# A nanobody against a RelE/ParE family toxin, side chain by side chain

Our target is a RelE/ParE family toxin from a type II toxin-antitoxin system of Bacillota. The site we are looking at is mostly helical, with strand residues along one side.

Here is the target: MGYKVESTRLAGQDLDEILNYMVKELGSPSAAVDFVDEVDSCYARLAEMPEMYEPCRDIRLKALGYRRAVIKNYVMIYKVVQSISTVFILRFFYGGRDYEKLL

And here is our starting nanobody: QLQLVESGGGLVQPGGSLRLSCEASGFAVSDAAFGWYRQAPGKQRELVAFILYNGTIAYADSVKGRFTISRDNAKNTVYLQMNSLRPEDTAIYYCAARYREGGIWSIYWGKGTPVTVSS

Predicted starting complex, target first:
């Protein structure tokens, strides 16, 4: 029944950078707290329904099995590995970014 | 191997104070980001405060000005000082650490410490 949700090193770094940006550059610590709550909720949904969000539209990323979820102004890239019942959170990017070239 | 143990919860009257402790084992608290979460009966768990590895701190609006998160590296412990407590602060409080070991980023949870604010 439930999938394990694990975060990669790069995803953890992306999240820290986003939170630090929200607190220090935007001056909105409450937005940072809200964002973590949204990410936690997204992880809980993925544990129950790992394929609920769309595959990436880029042909190369889709072939790699990468999927995308929108969280506020950010895109979370993840992959489902069914053989070990695990969702791997790969990256977080700002939604206006051309992130496909960075993968 | 890696553990978080919360303590300091209890029964307190409105307007009172409690200090929660989250003692880490198996890693240094200076190497992790920490969050304090709470979950009231029948409610979703919510983040109330966090401290990043570089010391950046944030609070939920509901606790801002009343709660203080801090880190004591010498005692390998993260604290949540809760002042001016209200009945709506009643919840089980959890400590969570986001820690990178061997290139793997993981979240570790404590078992929680209950806080009841009631007259």
């Amino acid at each position: 029944m439930g999938y394990k949700v694990e975060s990669t090193r790069l995803a953890g770094q992306d999240l820290d950078e986003i939170l630090n940006y929200m607190v220090k550059e935007l001056g909105s610590p409450s937005a940072a707290v809200d964002f973590v709550d949204e990410v936690d909720s997204c992880y809980a949904r993925l544990a129950e329904m790992p394929e609920m969000y769309e595959p990436c539209r880029d042909i190369r990323l889709k072939a790699l099995g990468y999927r995308r979820a929108v969280i506020k102004n950010y895109v979370m890239i993840y992959k489902v590995v069914q053989s070990i019942s695990t969702v791997f959170i790969l990256r977080f990017f700002y939604g206006g970014r051309d992130y496909e070239k960075l993968l | 191997q890696l553990q978080l143990v919360e303590s300091g919860g209890g029964l307190v009257q409105p307007g009172g104070s409690l200090r929660l402790s989250c003692e880490a084992s198996g890693f240094a608290v200076s190497d992790a980001a920490f969050g304090w979460y709470r979950q009231a009966p029948g409610k979703q768990r919510e983040l109330v405060a966090f401290i990043l590895y570089n010391g950046t701190i944030a609070y939920a609006d509901s606790v801002k000005g009343r709660f203080t998160i801090s880190r004591d590296n010498a005692k390998n412990t993260v604290y949540l000082q809760m002042n001016s407590l209200r009945p709506e602060d009643t919840a089980i409080y959890y400590c969570a650490a986001r820690y990178r070991e061997g290139g793997i980023w993981s979240i570790y949870w404590g078992k929680g410490t209950p806080v009841t604010v009631s007259s």

Every structure and outcome here is computed rather than measured, so real binding may differ. Numbering runs sequentially along each chain, with no antibody scheme. Each mutant is made from the best design so far, the current lead, and compared with it.

## CDR2 on the helices, with CDR3 alongside

Adding F50N to the binder should make binding far weaker. In the starting design, this CDR2 phenylalanine rests against the target's A32 and V33. With asparagine, the complex cannot be modelled reliably, but a small polar amide is probably a poor partner for that hydrophobic patch.

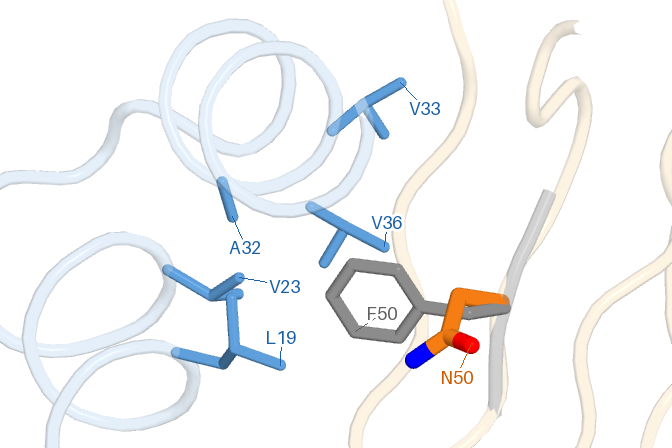
F50N is overlaid on the earlier pose, with the old side chain gray, the new one orange and target residues L19, V23, A32, V33 and V36 blue. In every panel, a dashed line is a polar contact in that particular model; the text counts only contacts that most of the models share.

Once T56I is made, the binder is predicted to grip more loosely than the current lead. T56, in CDR2, hydrogen bonds to the target's N20 and touches V23 and K24. Isoleucine keeps the branching but lacks the hydroxyl, which may be the cost, though we have no trustworthy pose to check.

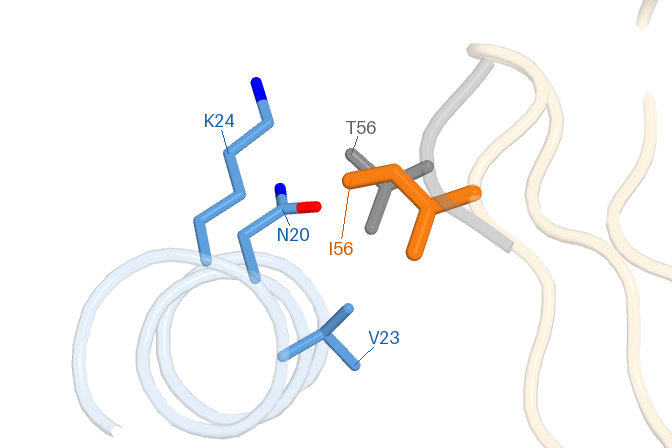
T56I appears beside target residues N20, V23 and K24.

The A58Y+W105H mutant is modelled as a far weaker binder. In the current lead, CDR2's A58 meets the target's P29, and CDR3's W105 lies on the target's S7 and G12. The mutant's placement is uncertain, and we cannot separate possible crowding by tyrosine from the loss of tryptophan's broad ring.

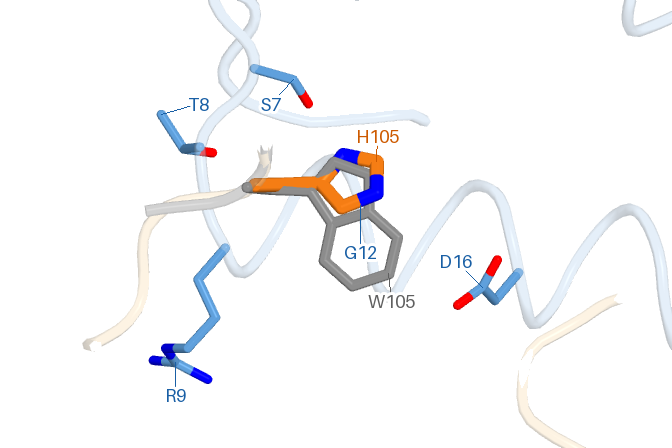
W105H is overlaid on the earlier pose near target residues S7, R9 and G12.

If we introduce L52D+R100N, we expect much looser binding. Beforehand, CDR2's L52 touches the target's L19, and CDR3's R100 lies against the target's R9. Afterwards, no dependable pose emerges. A carboxylate facing a leucine is a plausible culprit, but both edits could contribute.

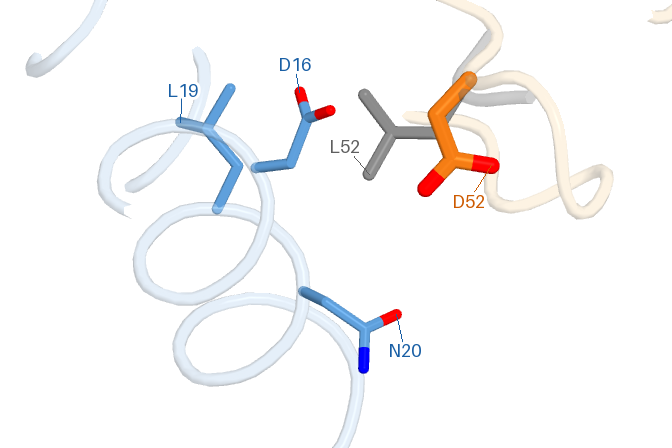
L52D is overlaid on the earlier pose near target residues D16, L19 and N20.

## The strands and the helical face

Adding I104L should make binding tighter. In CDR3, isoleucine has no consistent contact, while leucine reaches the target's strand residues E6 and F88. The two side chains are the same size, so the gain probably comes from branching farther from the backbone. This mutant becomes the current lead.

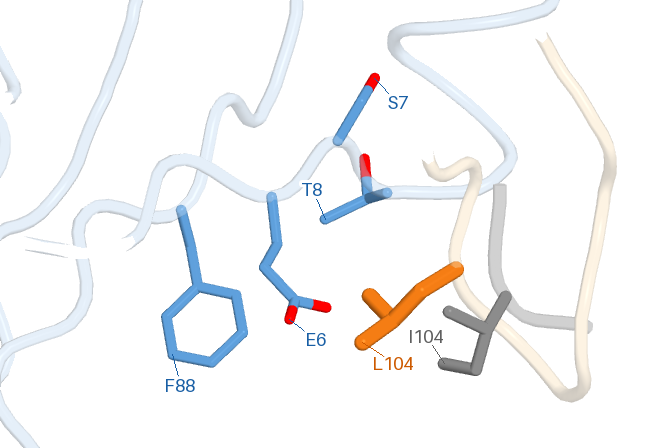
I104L appears with target residues E6, S7, T8 and F88.

With L52S+R98I, the predicted grip is far looser. Serine gives up the contact with the target's L19, and CDR3 position 98 trades a salt bridge to the target's D40 for packing against V33 and V36. The pose shifts too: framework Y37 loses its hydrogen bond to D40, and framework L47 slides from V33 and V36 to the target's P29 and S30. We cannot blame either edit alone.

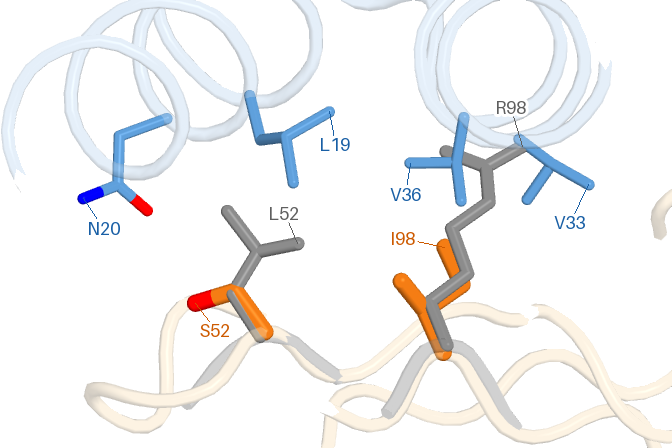
L52S+R98I is shown near target residues L19, N20, V33 and V36, with the old binder overlaid on the new pose.

The L52F mutant comes out of the prediction as much the weaker binder. Where leucine touches the target's L19, phenylalanine also reaches V23, A32, V33 and V36, but in a different pose. Perhaps the ring cannot fit the original arrangement, so a longer list of contacts need not mean a better interface.

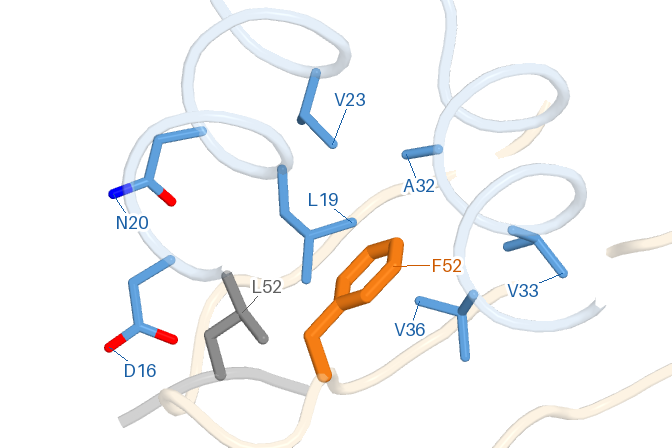
L52F appears among target residues L19, V23, A32, V33 and V36.

## Around the target's R9 and D16

If we introduce W105F, we should see about the same binding. Both residues make a backbone-to-backbone hydrogen bond with the target's S7 and touch R9, while the smaller ring exchanges G12 for packing against S7. The preserved backbone bond may explain the tolerance. We keep tryptophan.

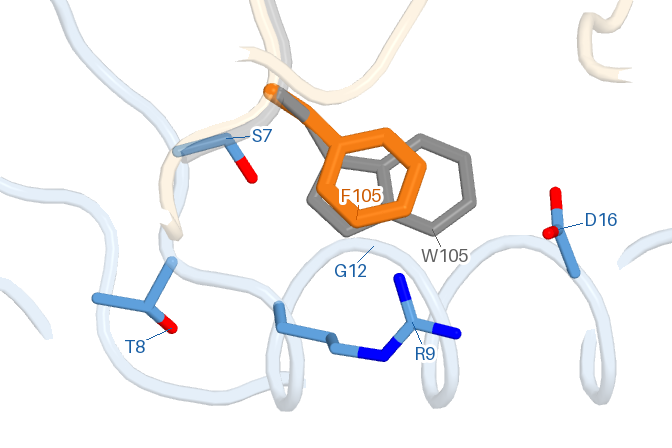
W105F appears near target residues S7, R9, G12 and D16.

Adding R100L should tighten binding. In the current lead, the binder's R100 puts a positive charge close to the target's positive R9. Leucine lies against R9 instead, presumably replacing repulsion with contact along the arginine's hydrocarbon stem. The binder's L104 also picks up the target's T8. We carry R100L forward with I104L.

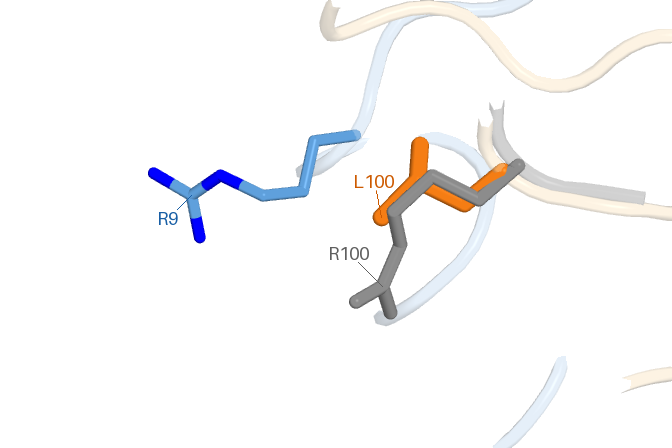
R100L appears beside the target's R9.

Once W105F is made on this new lead, the binder should grip about as tightly as before. Tryptophan's hydrogen bond to the backbone of the target's R9 goes, as does its packing against S7. The backbone bond to S7 and the contacts with R9 and G12 remain, and apparently suffice. The current lead stands.

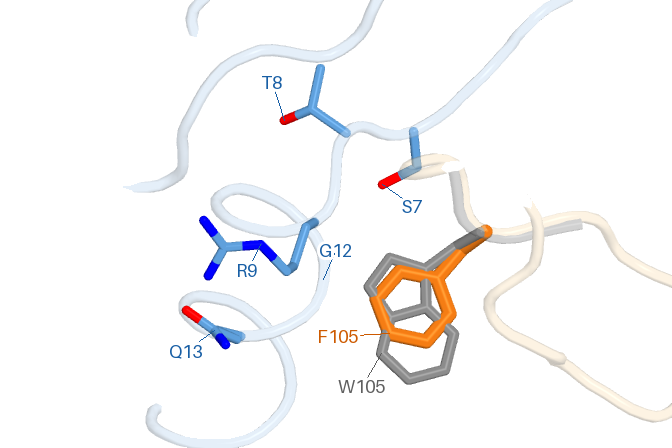
W105F is drawn with target residues S7, R9, G12 and Q13.

The Y53T+W105F mutant is predicted to be the stronger binder. Position 105 changes just as we saw. In CDR2, Y53 touches and hydrogen bonds to the target's D16, whereas threonine has no lasting contact. Because W105F alone makes little difference, we suspect Y53T, by itself or in combination, although the contacts do not explain the gain. Both edits join the current lead.

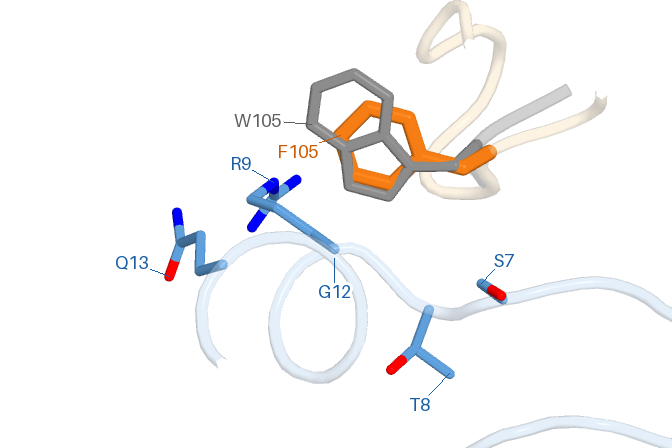
W105F, from the paired edit, appears near target residues S7, R9, G12 and Q13.

## From the target's P29 to its strands

If we introduce A58L, we expect far looser binding. The binder's alanine sits against the target's P29, and with leucine no convincing pose is found. As with the earlier mutant carrying tyrosine here, the likely reading is that there is little spare room.

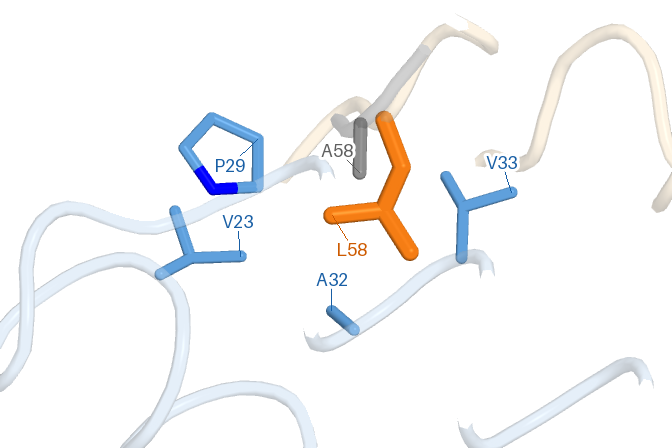
A58L appears near target residues V23, P29, A32 and V33.

Adding F105T should leave binding about the same. Threonine touches the target's S7 instead of R9 and G12, and the binder's L104 loses the target's T8. Yet the backbone bond to S7 survives, suggesting that the main chain matters more here than a ring. We stay with phenylalanine.

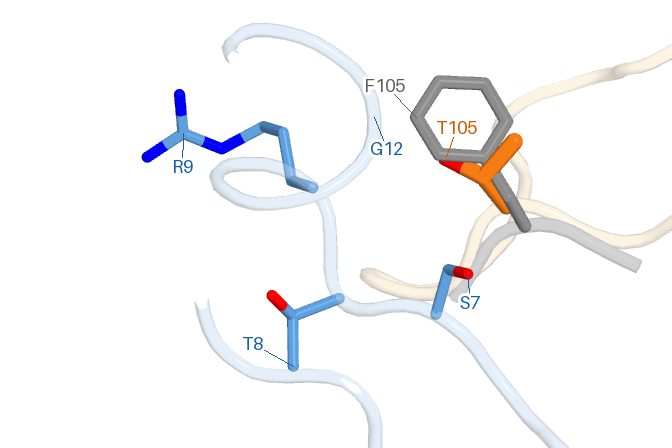
F105T appears with target residues S7, T8, R9 and G12.

Once L100N+L104I is made, the binder is expected to hold on more loosely. Asparagine only grazes the target's R9, where leucine packed, and isoleucine keeps the target's E6 but loses T8 and F88. That fits the earlier preference for leucine at 104, though we cannot apportion the loss between the edits.

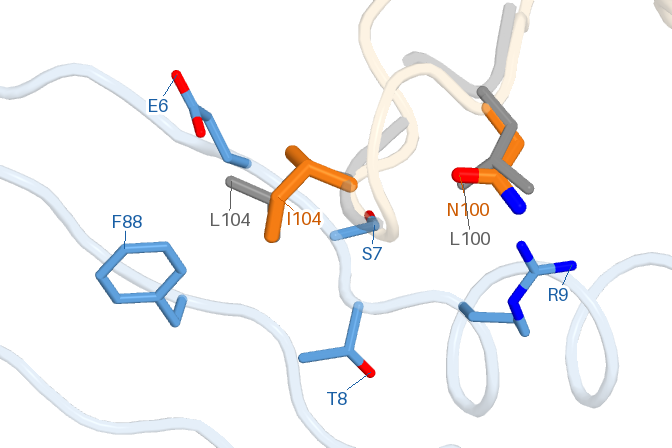
L100N+L104I is drawn with target residues E6, T8, R9 and F88.

## CDR2 along the helices

The Y59R mutant is modelled as neither stronger nor weaker. Either side chain at this CDR2 position merely brushes the target's P29, S30 and V33, which probably explains the indifference. The binder's D61 gains a contact with S30, but the current lead is unchanged.

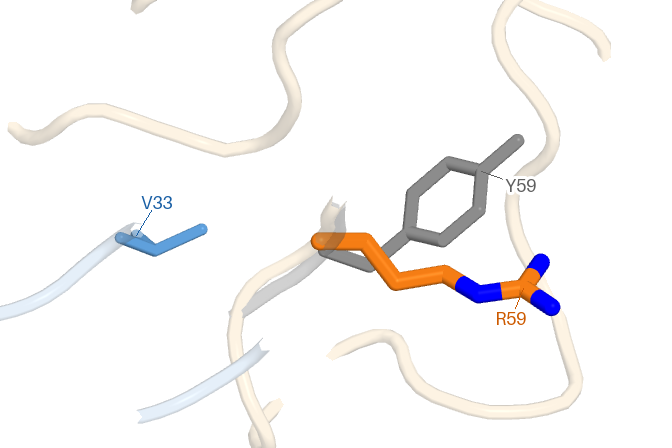
Y59R appears near the target's V33.

If we introduce T56F, the prediction is much looser binding. In the current lead, threonine hydrogen bonds to the target's N20 and K24 and nestles against V23 and K24. Phenylalanine yields no reliable pose. Like isoleucine it lacks the hydroxyl, and its bulk may add to the penalty.

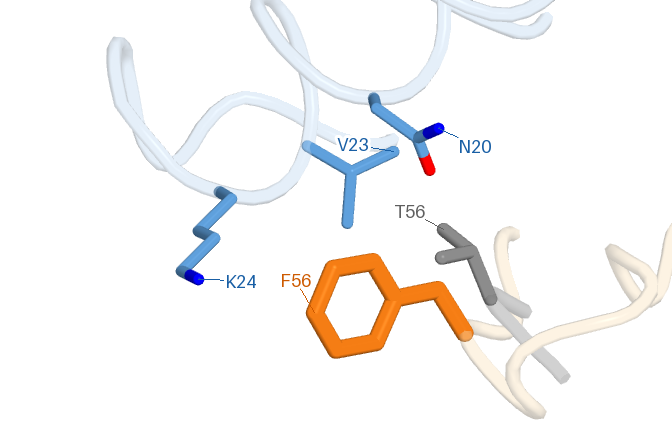
T56F appears beside target residues N20, V23 and K24.

Adding L52T should make binding far weaker. Threonine touches the target's D16 in place of L19. Nearby, the binder's N54 loses its hydrogen bond to the target's N20, and the binder's T56 lets go of K24. The binder's R98 and F105 gain, respectively, a salt bridge to the target's D40 and packing against S7, which apparently cannot compensate. We keep leucine.

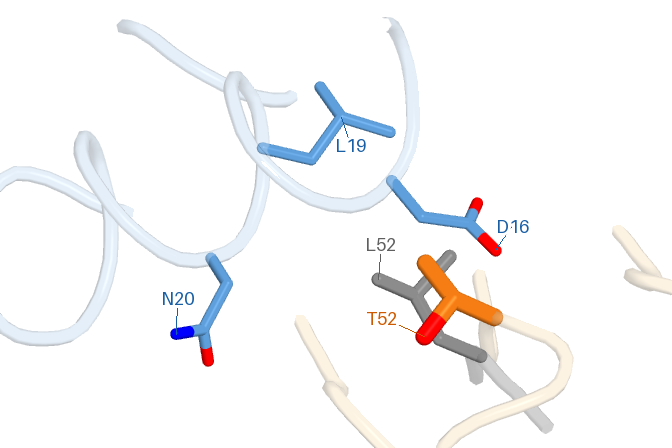
L52T appears with target residues D16, L19 and N20.

## The whole interface

The best design of the series carries Y53T+R100L+I104L+W105F. It is predicted to bind far more tightly than the start, with a confidently modelled interface.

Here is its sequence: QLQLVESGGGLVQPGGSLRLSCEASGFAVSDAAFGWYRQAPGKQRELVAFILTNGTIAYADSVKGRFTISRDNAKNTVYLQMNSLRPEDTAIYYCAARYLEGGLFSIYWGKGTPVTVSS

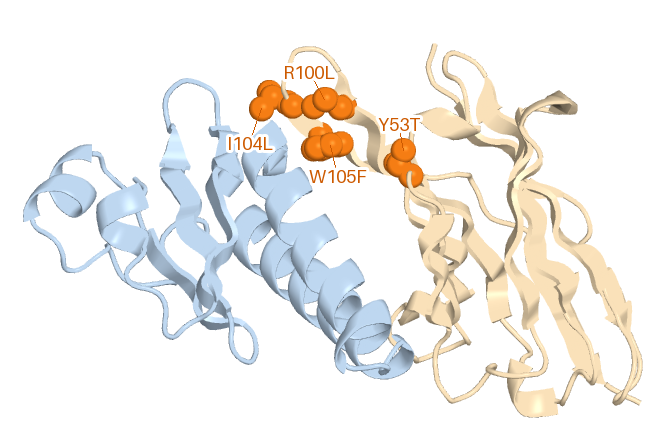
The final complex shows the target in pale blue and the binder in pale orange, with side chains that differ from the start as orange spheres.

So what does this target want? On the helices, the predictions favor a closely fitted CDR2. They favor phenylalanine at 50 against the target's L19, A32, V33 and V36, leucine at 52 against L19, and a small alanine at 58 against P29. At 56 they favor threonine, whose hydroxyl can hydrogen bond by the target's N20 and K24, with the binder's N54 also engaging N20.

In the framework, L47 covers the target's V33 and V36, and Y37 hydrogen bonds to the target's D40. The binder's R98 forms a salt bridge with the target's D16 in the final model, rather than D40 as at the start. None of these three is tested alone.

In CDR3, the predictions favor leucine at 100 beside the target's R9, and leucine at 104 across E6, T8 and F88. Position 105 pairs its backbone with the target's S7 and accepts tryptophan, phenylalanine or threonine. Back in CDR2, position 59 tolerates arginine, and threonine is favored over tyrosine at 53, at least alongside F105.

What the predictions tell us to avoid in the binder is a small polar residue at 50, polar or aromatic replacements at 52, larger hydrophobic residues at 56, bulk at 58, and a positive charge at 100 facing the target's R9.